The target was the DUF2513 domain-containing protein from Enterococcus faecium.

Target sequence: MDTKEYFEIYSVIINVFEKNNPKDMSDLFSELHDTDFIQSRLNNDFPPEELSKFTLNTVDNLLSDGLIRGKKIATKSGPIYIFDGLTTEGRKFLLNTNNKSGQFVEYVRDNGIPLDPTSISKAVINFLYFVFRKKPQ

Starting binder sequence: MSPEQERRNREKLRGMVQALLRGIKRGWIRNKRQLRNVARFFKVGYKQLMTEEEREDFEERLEEALRILEEALERGEKDYEAVLERVMSQ

Backbone model:
Amino acid sequence: MDTKEYFEIYSVIINVFEKNNPKDMSDLFSELHDTDFIQSRLNNDFPPEELSKFTLNTVDNLLSDGLIRGKKIATKSGPIYIFDGLTTEGRKFLLNTNNKSGQFVEYVRDNGIPLDPTSISKAVINFLYFVFRKKPQ
Amino acid sequence: MSPEQERRNREKLRGMVQALLRGIKRGWIRNKRQLRNVARFFKVGYKQLMTEEEREDFEERLEEALRILEEALERGEKDYEAVLERVMSQ
């Protein structure tokens, strides 16, 4: 799985928040499953565990950076997620993902960022802040 | 597990099986390998939403569900509601 594919998956995730407005993590995974892009990847030996971990890390980062409305409620039994769509800032990120995958590949290479789901999910958001001169998180 | 925990797990299992059946109906999931890949995608995400006790129960029920879905795939079953009902009656 390559760096460009991770950026494209990020774009699918944020677009699902805009178009489908999932209410929780289960809704999000169901809506992602129903996209042609995700199904194509799952059917062509894209590692399912990496895709899921990237999705989970991306959601955590979107909440933390105020790009989606919602809460992650910590419990002894694990987190509970509640979502209420993209914020105004999140829509700006969605609009600014177009034609940036090549620049993201260069960013990852130039900064020696590992290709694991945790590192890459942070890298996407930091890249978009860098490109659009917003503070990294 | 409490009755409420069992109900939540059944609801999650139903939702996942419905999504898998949609993938089969749409022609995205055509064999056991593809079915297992999509199930693994959901399983990682769903496990983040469960206690350890709930995970153990869910994984057992999911494995049973996947066996039923694999049989349905192999025979070319088209009555997806009947398959769902069979899974949920276990």

Every structure and binding effect described here was computed rather than measured, and is at best a reasonable guess.

## Mutant 1: R26P

R26P, in the binder's first helix, was predicted to bind about as well as the starting design. The arginine had formed a salt bridge with target D34, whereas the proline made no lasting contact with the target. Proline carries no charge and often disturbs a helix, so the unchanged outcome suggested that the salt bridge contributed little. The starting design remained the current lead.

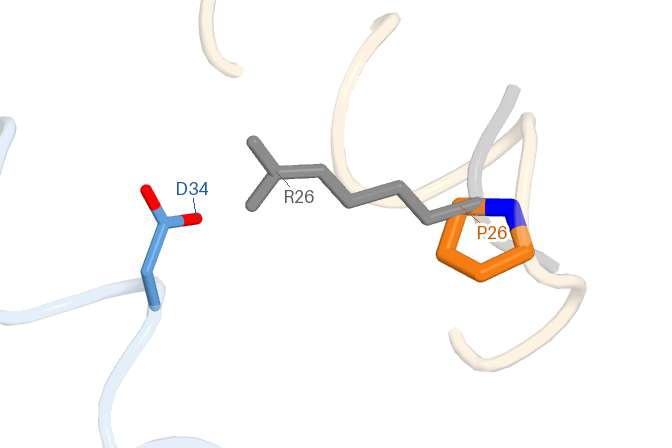
R26P beside target D34, with the old side chain in gray, the new one in orange and the target in blue. Each close-up shows one of several predicted models, with close polar atoms joined by dashes; some don't hold up in repeat predictions, and the text doesn't count them.

## Mutant 2: R26Y

With R26Y at the same position, the design was predicted to bind worse than the current lead. The arginine's pairing with target D34 was no longer possible, and the mutant could not be placed reliably on the target. Lost charge was an unlikely explanation, because proline had removed it too. The bulky ring may have been hard to accommodate, but there were no trustworthy contacts to confirm this.

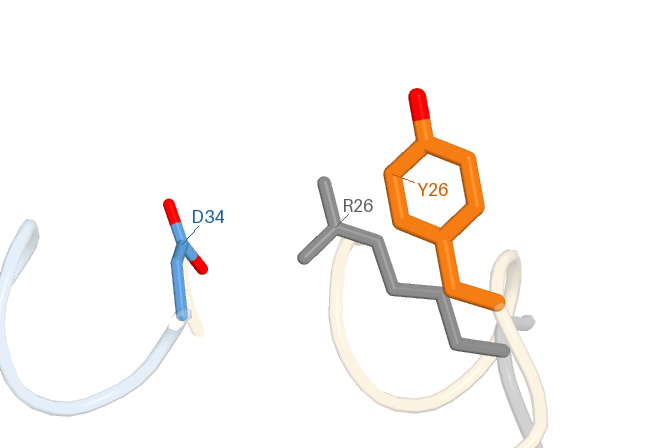
R26Y shown with target D34.

## Mutant 3: F41I

F41I, in the binder's second helix, was predicted to bind far worse. In the current lead, the phenylalanine lay against target F29, L42, L51 and S52, and its backbone formed a hydrogen bond with S52. The isoleucine mutant had no well-defined position on the target. Isoleucine is also hydrophobic, but it is shorter and branches next to the backbone, so it probably could not fill this largely nonpolar pocket as a flat ring did.

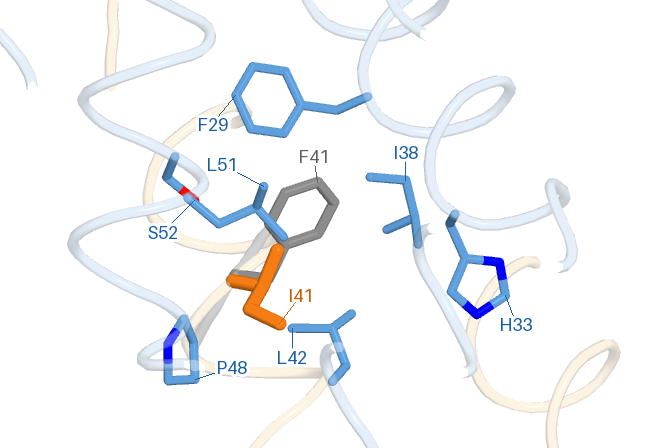
F41I laid onto the current lead's pose, among target F29, H33, I38, L42, P48, L51 and S52.

## Mutant 4: F41L

The F41L mutant was predicted to bind worse than the current lead. Its placement was also uncertain, leaving it unclear whether any of the ring's contacts with target F29, L42, L51 and S52 survived. The penalty was smaller than with isoleucine, perhaps because leucine branches farther from the backbone and sits more comfortably in a helix. Even so, hydrophobic character alone did not appear to be enough here.

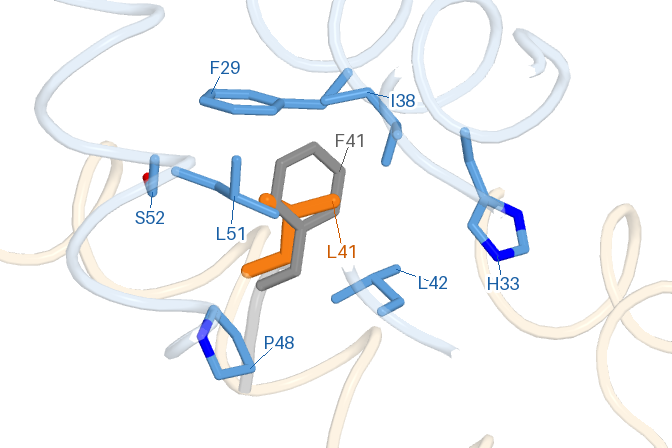
F41L surrounded by target F29, H33, I38, L42, P48, L51 and S52.

## Mutant 5: L49Y

L49Y, in the loop after the binder's second helix, was predicted to bind better. The leucine had rested on target M25 and Y81, while the tyrosine lay against I80 on a target strand. Elsewhere, binder K12 gained a salt bridge with target D24 and a contact with target S26, which binder Y46 ceased to touch.

An aromatic ring offers a broad face to a nonpolar side chain such as isoleucine, which may have helped. The gain could equally have come from the accompanying rearrangement. This mutant became the current lead, and L49Y was carried forward.

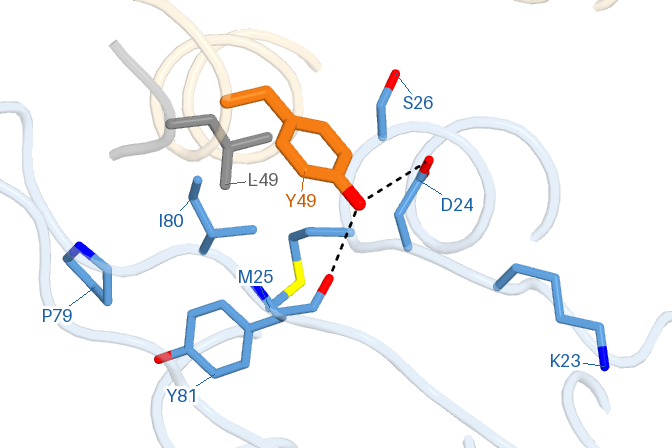
L49Y near target K23, D24, M25, S26, P79, I80 and Y81.

## Mutant 6: R33L

Adding R33L in the binder's second helix gave a design predicted to bind worse. The arginine had formed a salt bridge with D45 in a target loop, and the leucine found no stable partner. Binder N37 also lost its hydrogen bond to D45, and binder K12 let go of target D24 and S26, although binder Y46 returned to S26. A hydrocarbon side chain cannot pair with a carboxylate, so the loss of polar contacts around D45 was a plausible cause.

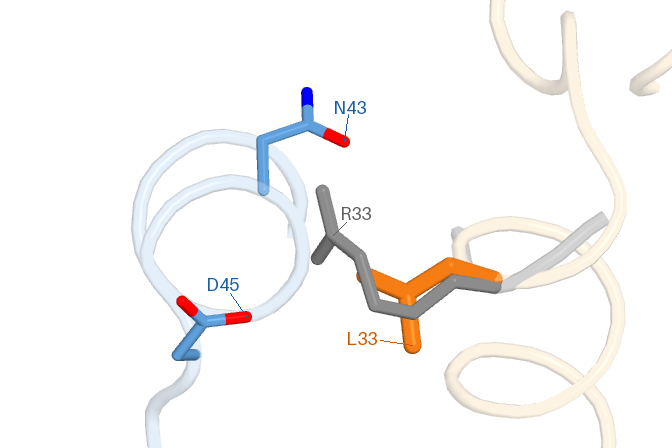
R33L next to target N43 and D45.

## Mutant 7: F41V

F41V, in the second helix, was predicted to bind far worse than the current lead. In that lead, binder F41 touched target F29, L32, I38, L42, L51 and S52 and kept its backbone hydrogen bond to S52. With valine, no dependable arrangement of the complex emerged. Valine branches as isoleucine does and is smaller still, so it probably left much of the pocket empty.

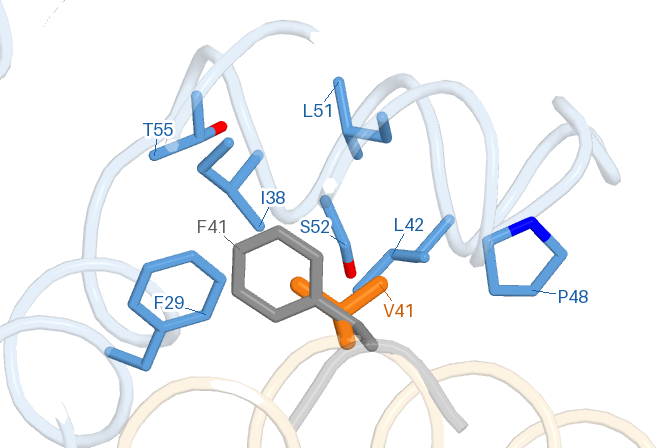
F41V superimposed on the current lead's pose, with target F29, I38, L42, P48, L51, S52 and T55.

## Mutant 8: A19T

The first-helix mutant A19T was predicted to bind worse. The alanine had sat against target S30, whereas the threonine formed a hydrogen bond with S30 and touched target H33. Meanwhile, binder K12 lost contact with target S26, and binder F41 with target L32.

A new hydrogen bond need not be a net gain, since both partners must give up bonds to water to form it. The larger, branched side chain may also have nudged the helices apart, loosening the fit nearby.

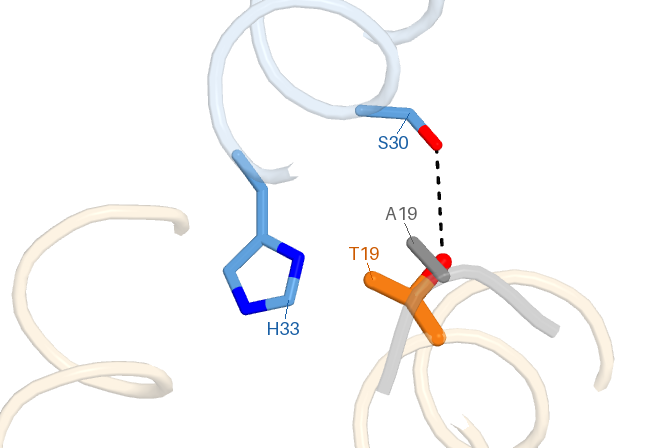
A19T alongside target S30 and H33.

## Mutant 9: R33M

With R33M in its second helix, the binder was predicted to bind worse than the current lead. Methionine made no persistent contact in place of the salt bridge to target D45. The hydrogen bond from binder N37 to D45 disappeared again, as did the contact between binder F41 and target L32, while binder K12 gained a hydrogen bond to target S26. Methionine is long and flexible like arginine, so reach without charge seemed insufficient.

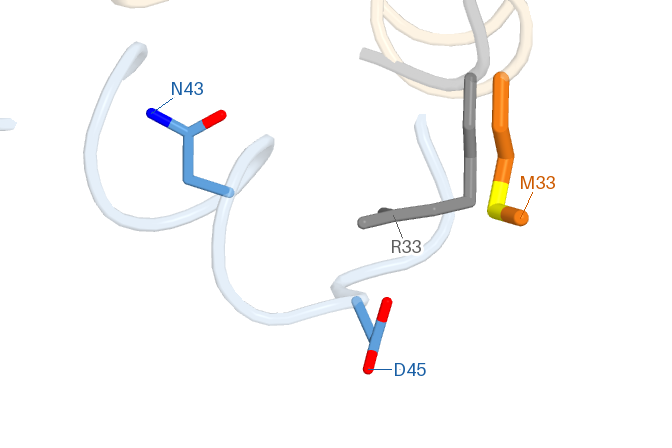
R33M shown with target N43 and D45.

## Mutant 10: R33N

R33N, which put a small polar residue at the same position, was predicted to bind worse. The asparagine did not engage the target consistently, and once more binder N37 lost target D45 and binder F41 lost target L32. New contacts from binder Y46 to target S26 and from binder Y49 to target M25 apparently did not compensate. Taken together, the leucine, methionine and asparagine mutants suggested that D45 was best served by a long, positively charged partner.

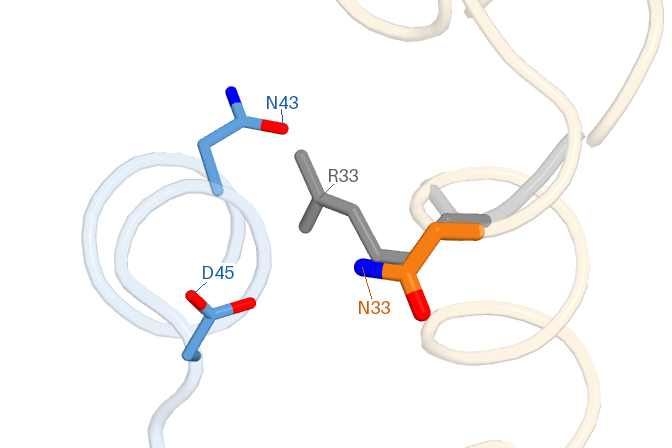
R33N beside target N43 and D45.

## Mutant 11: W28N

W28N, in the loop between the binder's first and second helices, was predicted to bind better. The tryptophan had leaned on target D34 and Q39. The asparagine formed hydrogen bonds with both, stayed in close contact with Q39, and made a backbone hydrogen bond to target N43. Binder Q34 also came to touch and hydrogen-bond with N43, while binder F41 reached target H33 but lost its backbone bond to target S52.

This patch of the target is polar, and a small amide that can both donate and accept hydrogen bonds probably suited it better than a large ring system. The current lead became W28N/L49Y.

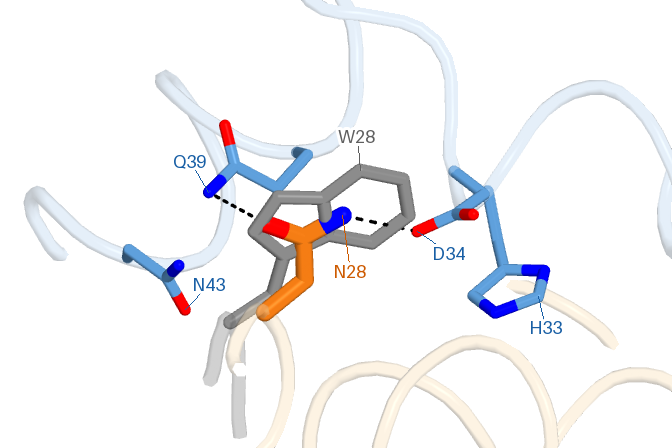
W28N among target H33, D34, Q39 and N43.

## Mutant 12: R40W

Introducing R40W into the second helix produced a binder predicted to bind far worse. The arginine had lain along target P48 and E49 and formed a salt bridge with E49. Tryptophan touched the same residues but could not pair with the charge. Binder A19 lost its backbone hydrogen bond to target H33, and binder F41 lost target L32, although F41 regained its bond to target S52 and binder Y46 met target S26. The missing salt bridge was the simplest explanation, though the ring's bulk may have contributed.

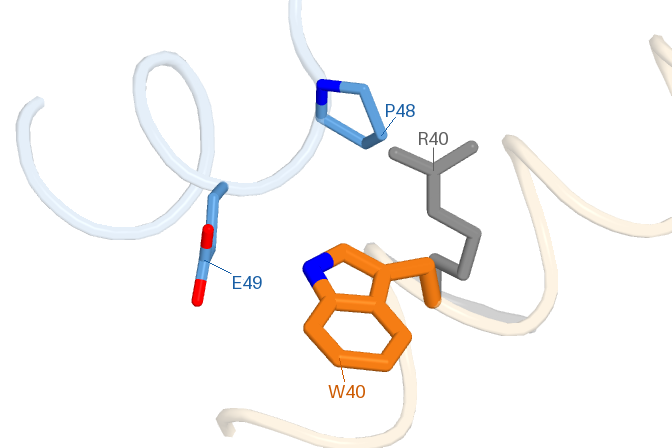
R40W against target P48 and E49.

## Mutant 13: F41V

F41V, this time made in the W28N/L49Y lead, was predicted to bind far worse. The phenylalanine had been enclosed by target F29, L32, H33, I38, L42, L51 and S52, and the valine mutant again lacked a credible binding position. The hydrogen bonds gained around binder N28 apparently could not make up for removing the ring from this pocket.

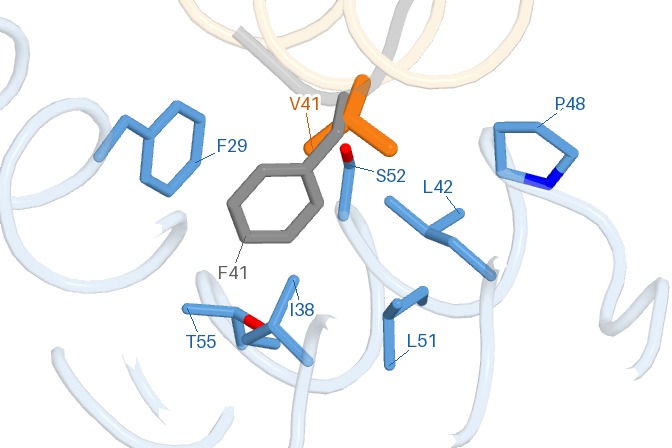
F41V with target F29, I38, L42, P48, L51, S52 and T55.

## Mutant 14: M16D

M16D, in the binder's first helix, was predicted to bind worse than the current lead. The methionine had only grazed target S30, and the aspartate made similarly faint contact with target S26. Binder N28 lost its hydrogen bond to target Q39. In exchange, binder F41 recovered its backbone bond to target S52, and binder V44 and Y49 touched target E49 and P79, respectively.

These contacts did not clearly explain the result. Aspartate is a poorer helix former than methionine and is costly to shield from water, and either property might have mattered.

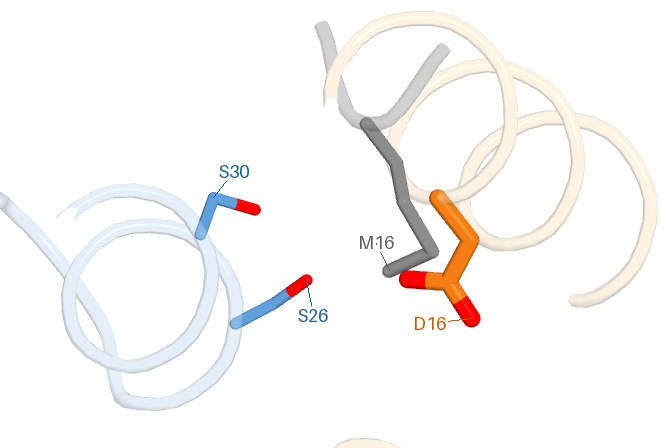
M16D near target S26 and S30.

## Mutant 15: F42L

The second-helix mutant F42L was predicted to bind far better. Binder F42 had contacted target F29, S30 and H33, and the leucine kept F29 and H33 while releasing S30. Binder Y46 now formed a hydrogen bond with S30 and rested on target S26, and binder F41 regained its backbone bond to target S52. Binder Q34 lost its close packing against target N43 but kept the hydrogen bond.

The smaller side chain may have relieved crowding, letting the helix settle and giving Y46 access to S30. The same substitution had been unfavorable at neighboring position 41, a reminder that each site has its own shape. The current lead became W28N/F42L/L49Y.

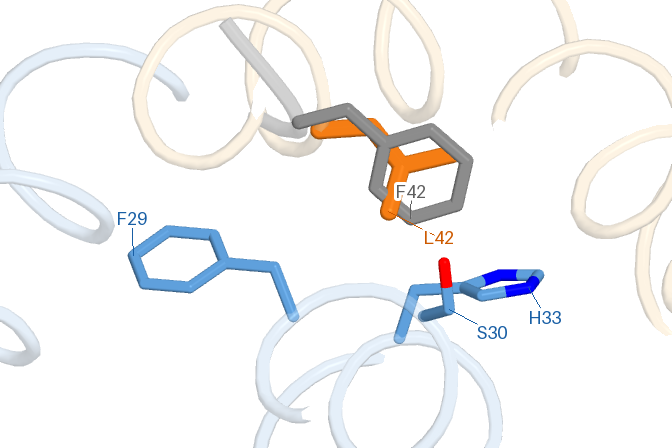
F42L beside target F29, S30 and H33.

## Mutant 16: F41A

With F41A in the second helix, the design was predicted to bind far worse. The alanine kept the backbone hydrogen bond to target S52 and touched target L42 and P48, but the ring's packing against target F29, L32, H33, I38, L51 and S52 was gone. Hydrogen bonds from binder A19 to target H33 and binder N28 to target D34 also vanished, along with binder V44's contact with target L56. Binder Y49 picked up target M25 and Y81.

Because the backbone bond survived, this mutant pointed to the side chain as the important part of F41.

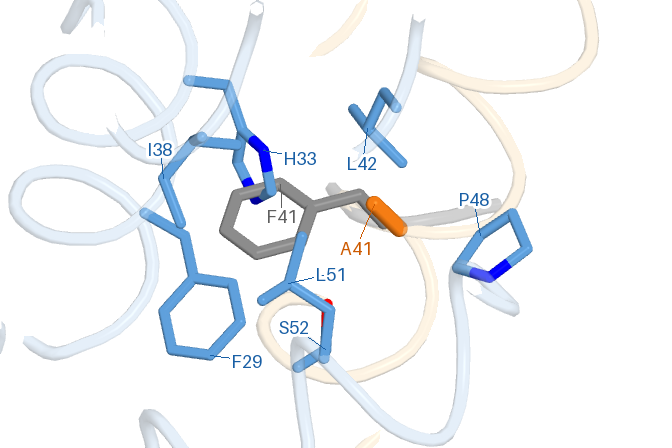
F41A amid target F29, H33, I38, L42, P48, L51 and S52.

## Mutant 17: Y49G

Y49G, in the loop after the second helix, left predicted binding essentially unchanged. The tyrosine had lain across target T75, S77 and I80, whereas the glycine only brushed target S77, P79 and I80. Binder Y46 lost its hydrogen bond to target S30, and the bond between the backbones of binder M50 and target S77 also disappeared.

The contacts did not explain why these losses cost so little, given the earlier benefit of L49Y. Perhaps the ring mattered less once W28N and F42L were present, or perhaps removing leucine had been part of that benefit. The current lead kept Y49.

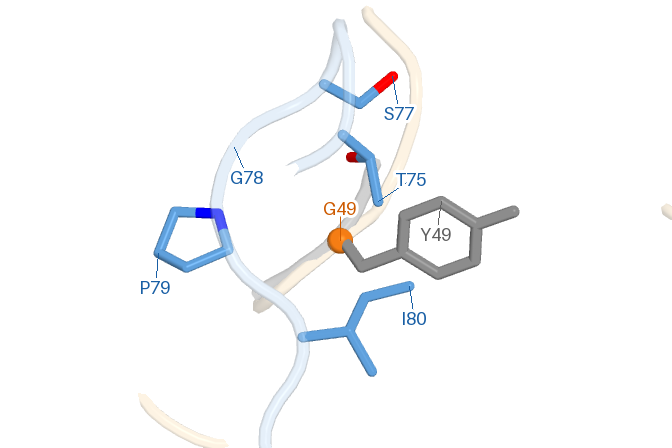
Y49G next to target T75, S77, G78, P79 and I80.

## Mutant 18: Y46I

Y46I, in the binder's second helix, was predicted to bind worse. The tyrosine had rested on target S26 and formed a hydrogen bond with target S30, while the isoleucine scarcely reached S26. Being shorter and lacking a hydroxyl, isoleucine probably could not span these serines. Since Y49G had lost the same hydrogen bond without a clear penalty, the ring's packing may have mattered at least as much as that bond.

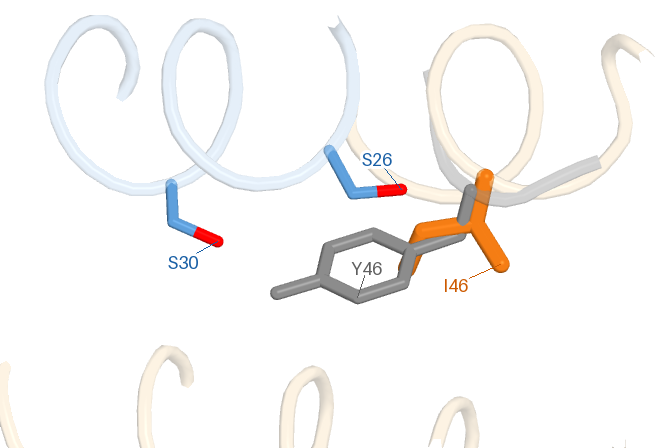
Y46I shown with target S26 and S30.

## Mutant 19: R26S

The first-helix mutant R26S was predicted to bind about the same as the current lead. The salt bridge to target D34 gave way to a marginal contact between the serine and that aspartate. As with proline, the bridge appeared dispensable, which supported the idea that tyrosine's penalty here had come from its size or shape. The current lead kept R26.

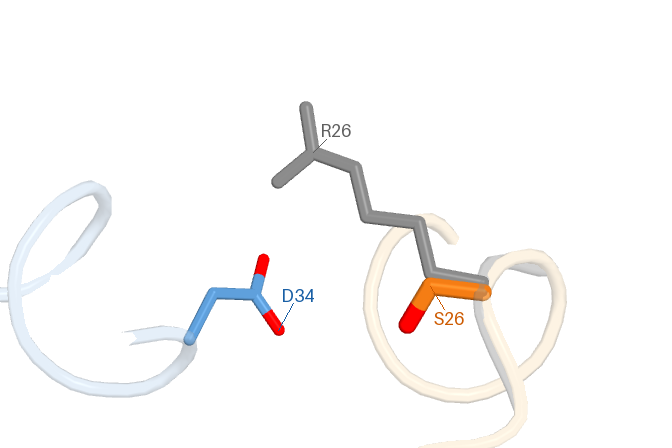
R26S beside target D34.

## The resulting design

The best design of the series carried W28N/F42L/L49Y and was predicted to bind far better than the starting design, with a confidently modelled interface.

Final binder sequence: MSPEQERRNREKLRGMVQALLRGIKRGNIRNKRQLRNVARFLKVGYKQYMTEEEREDFEERLEEALRILEEALERGEKDYEAVLERVMSQ

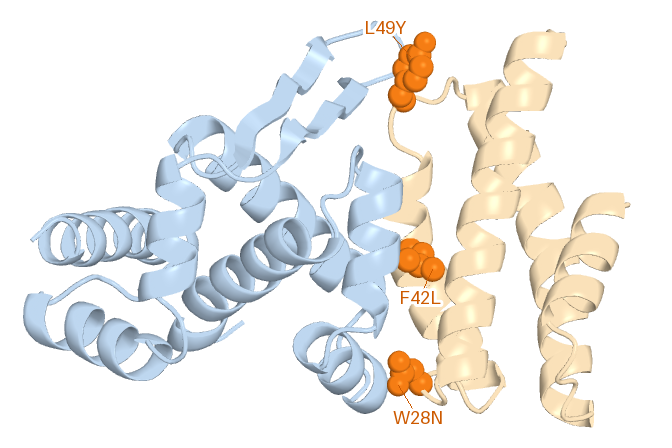
The whole final complex, with the target in pale blue, the binder in pale orange and the side chains changed by W28N/F42L/L49Y as orange spheres.

## What this target wanted from a binder

Above all, the predictions favored phenylalanine at binder position 41, seated in the pocket formed by target F29, L32, H33, I38, L42, L51 and S52. Leucine there was predicted to bind worse, and isoleucine, valine and alanine far worse. At binder position 42, leucine was strongly preferred to phenylalanine against target F29 and H33. Nearby, tyrosine at binder position 46 suited target S26 and S30 better than isoleucine did.

Around this core, the predictions favored arginine at binder positions 33 and 40, paired with target D45 and E49, and a small hydrogen-bonding asparagine at position 28, facing target D34 and Q39. Other contacts seemed less important. Binder position 26 could give up its salt bridge for proline or serine, and although tyrosine was preferred to leucine at position 49, glycine did about as well in the final background.

The binder changes to avoid, according to these predictions, were shrinking F41, removing the positive charge at 33 or 40, and placing threonine at 19, aspartate at 16 or tyrosine at 26.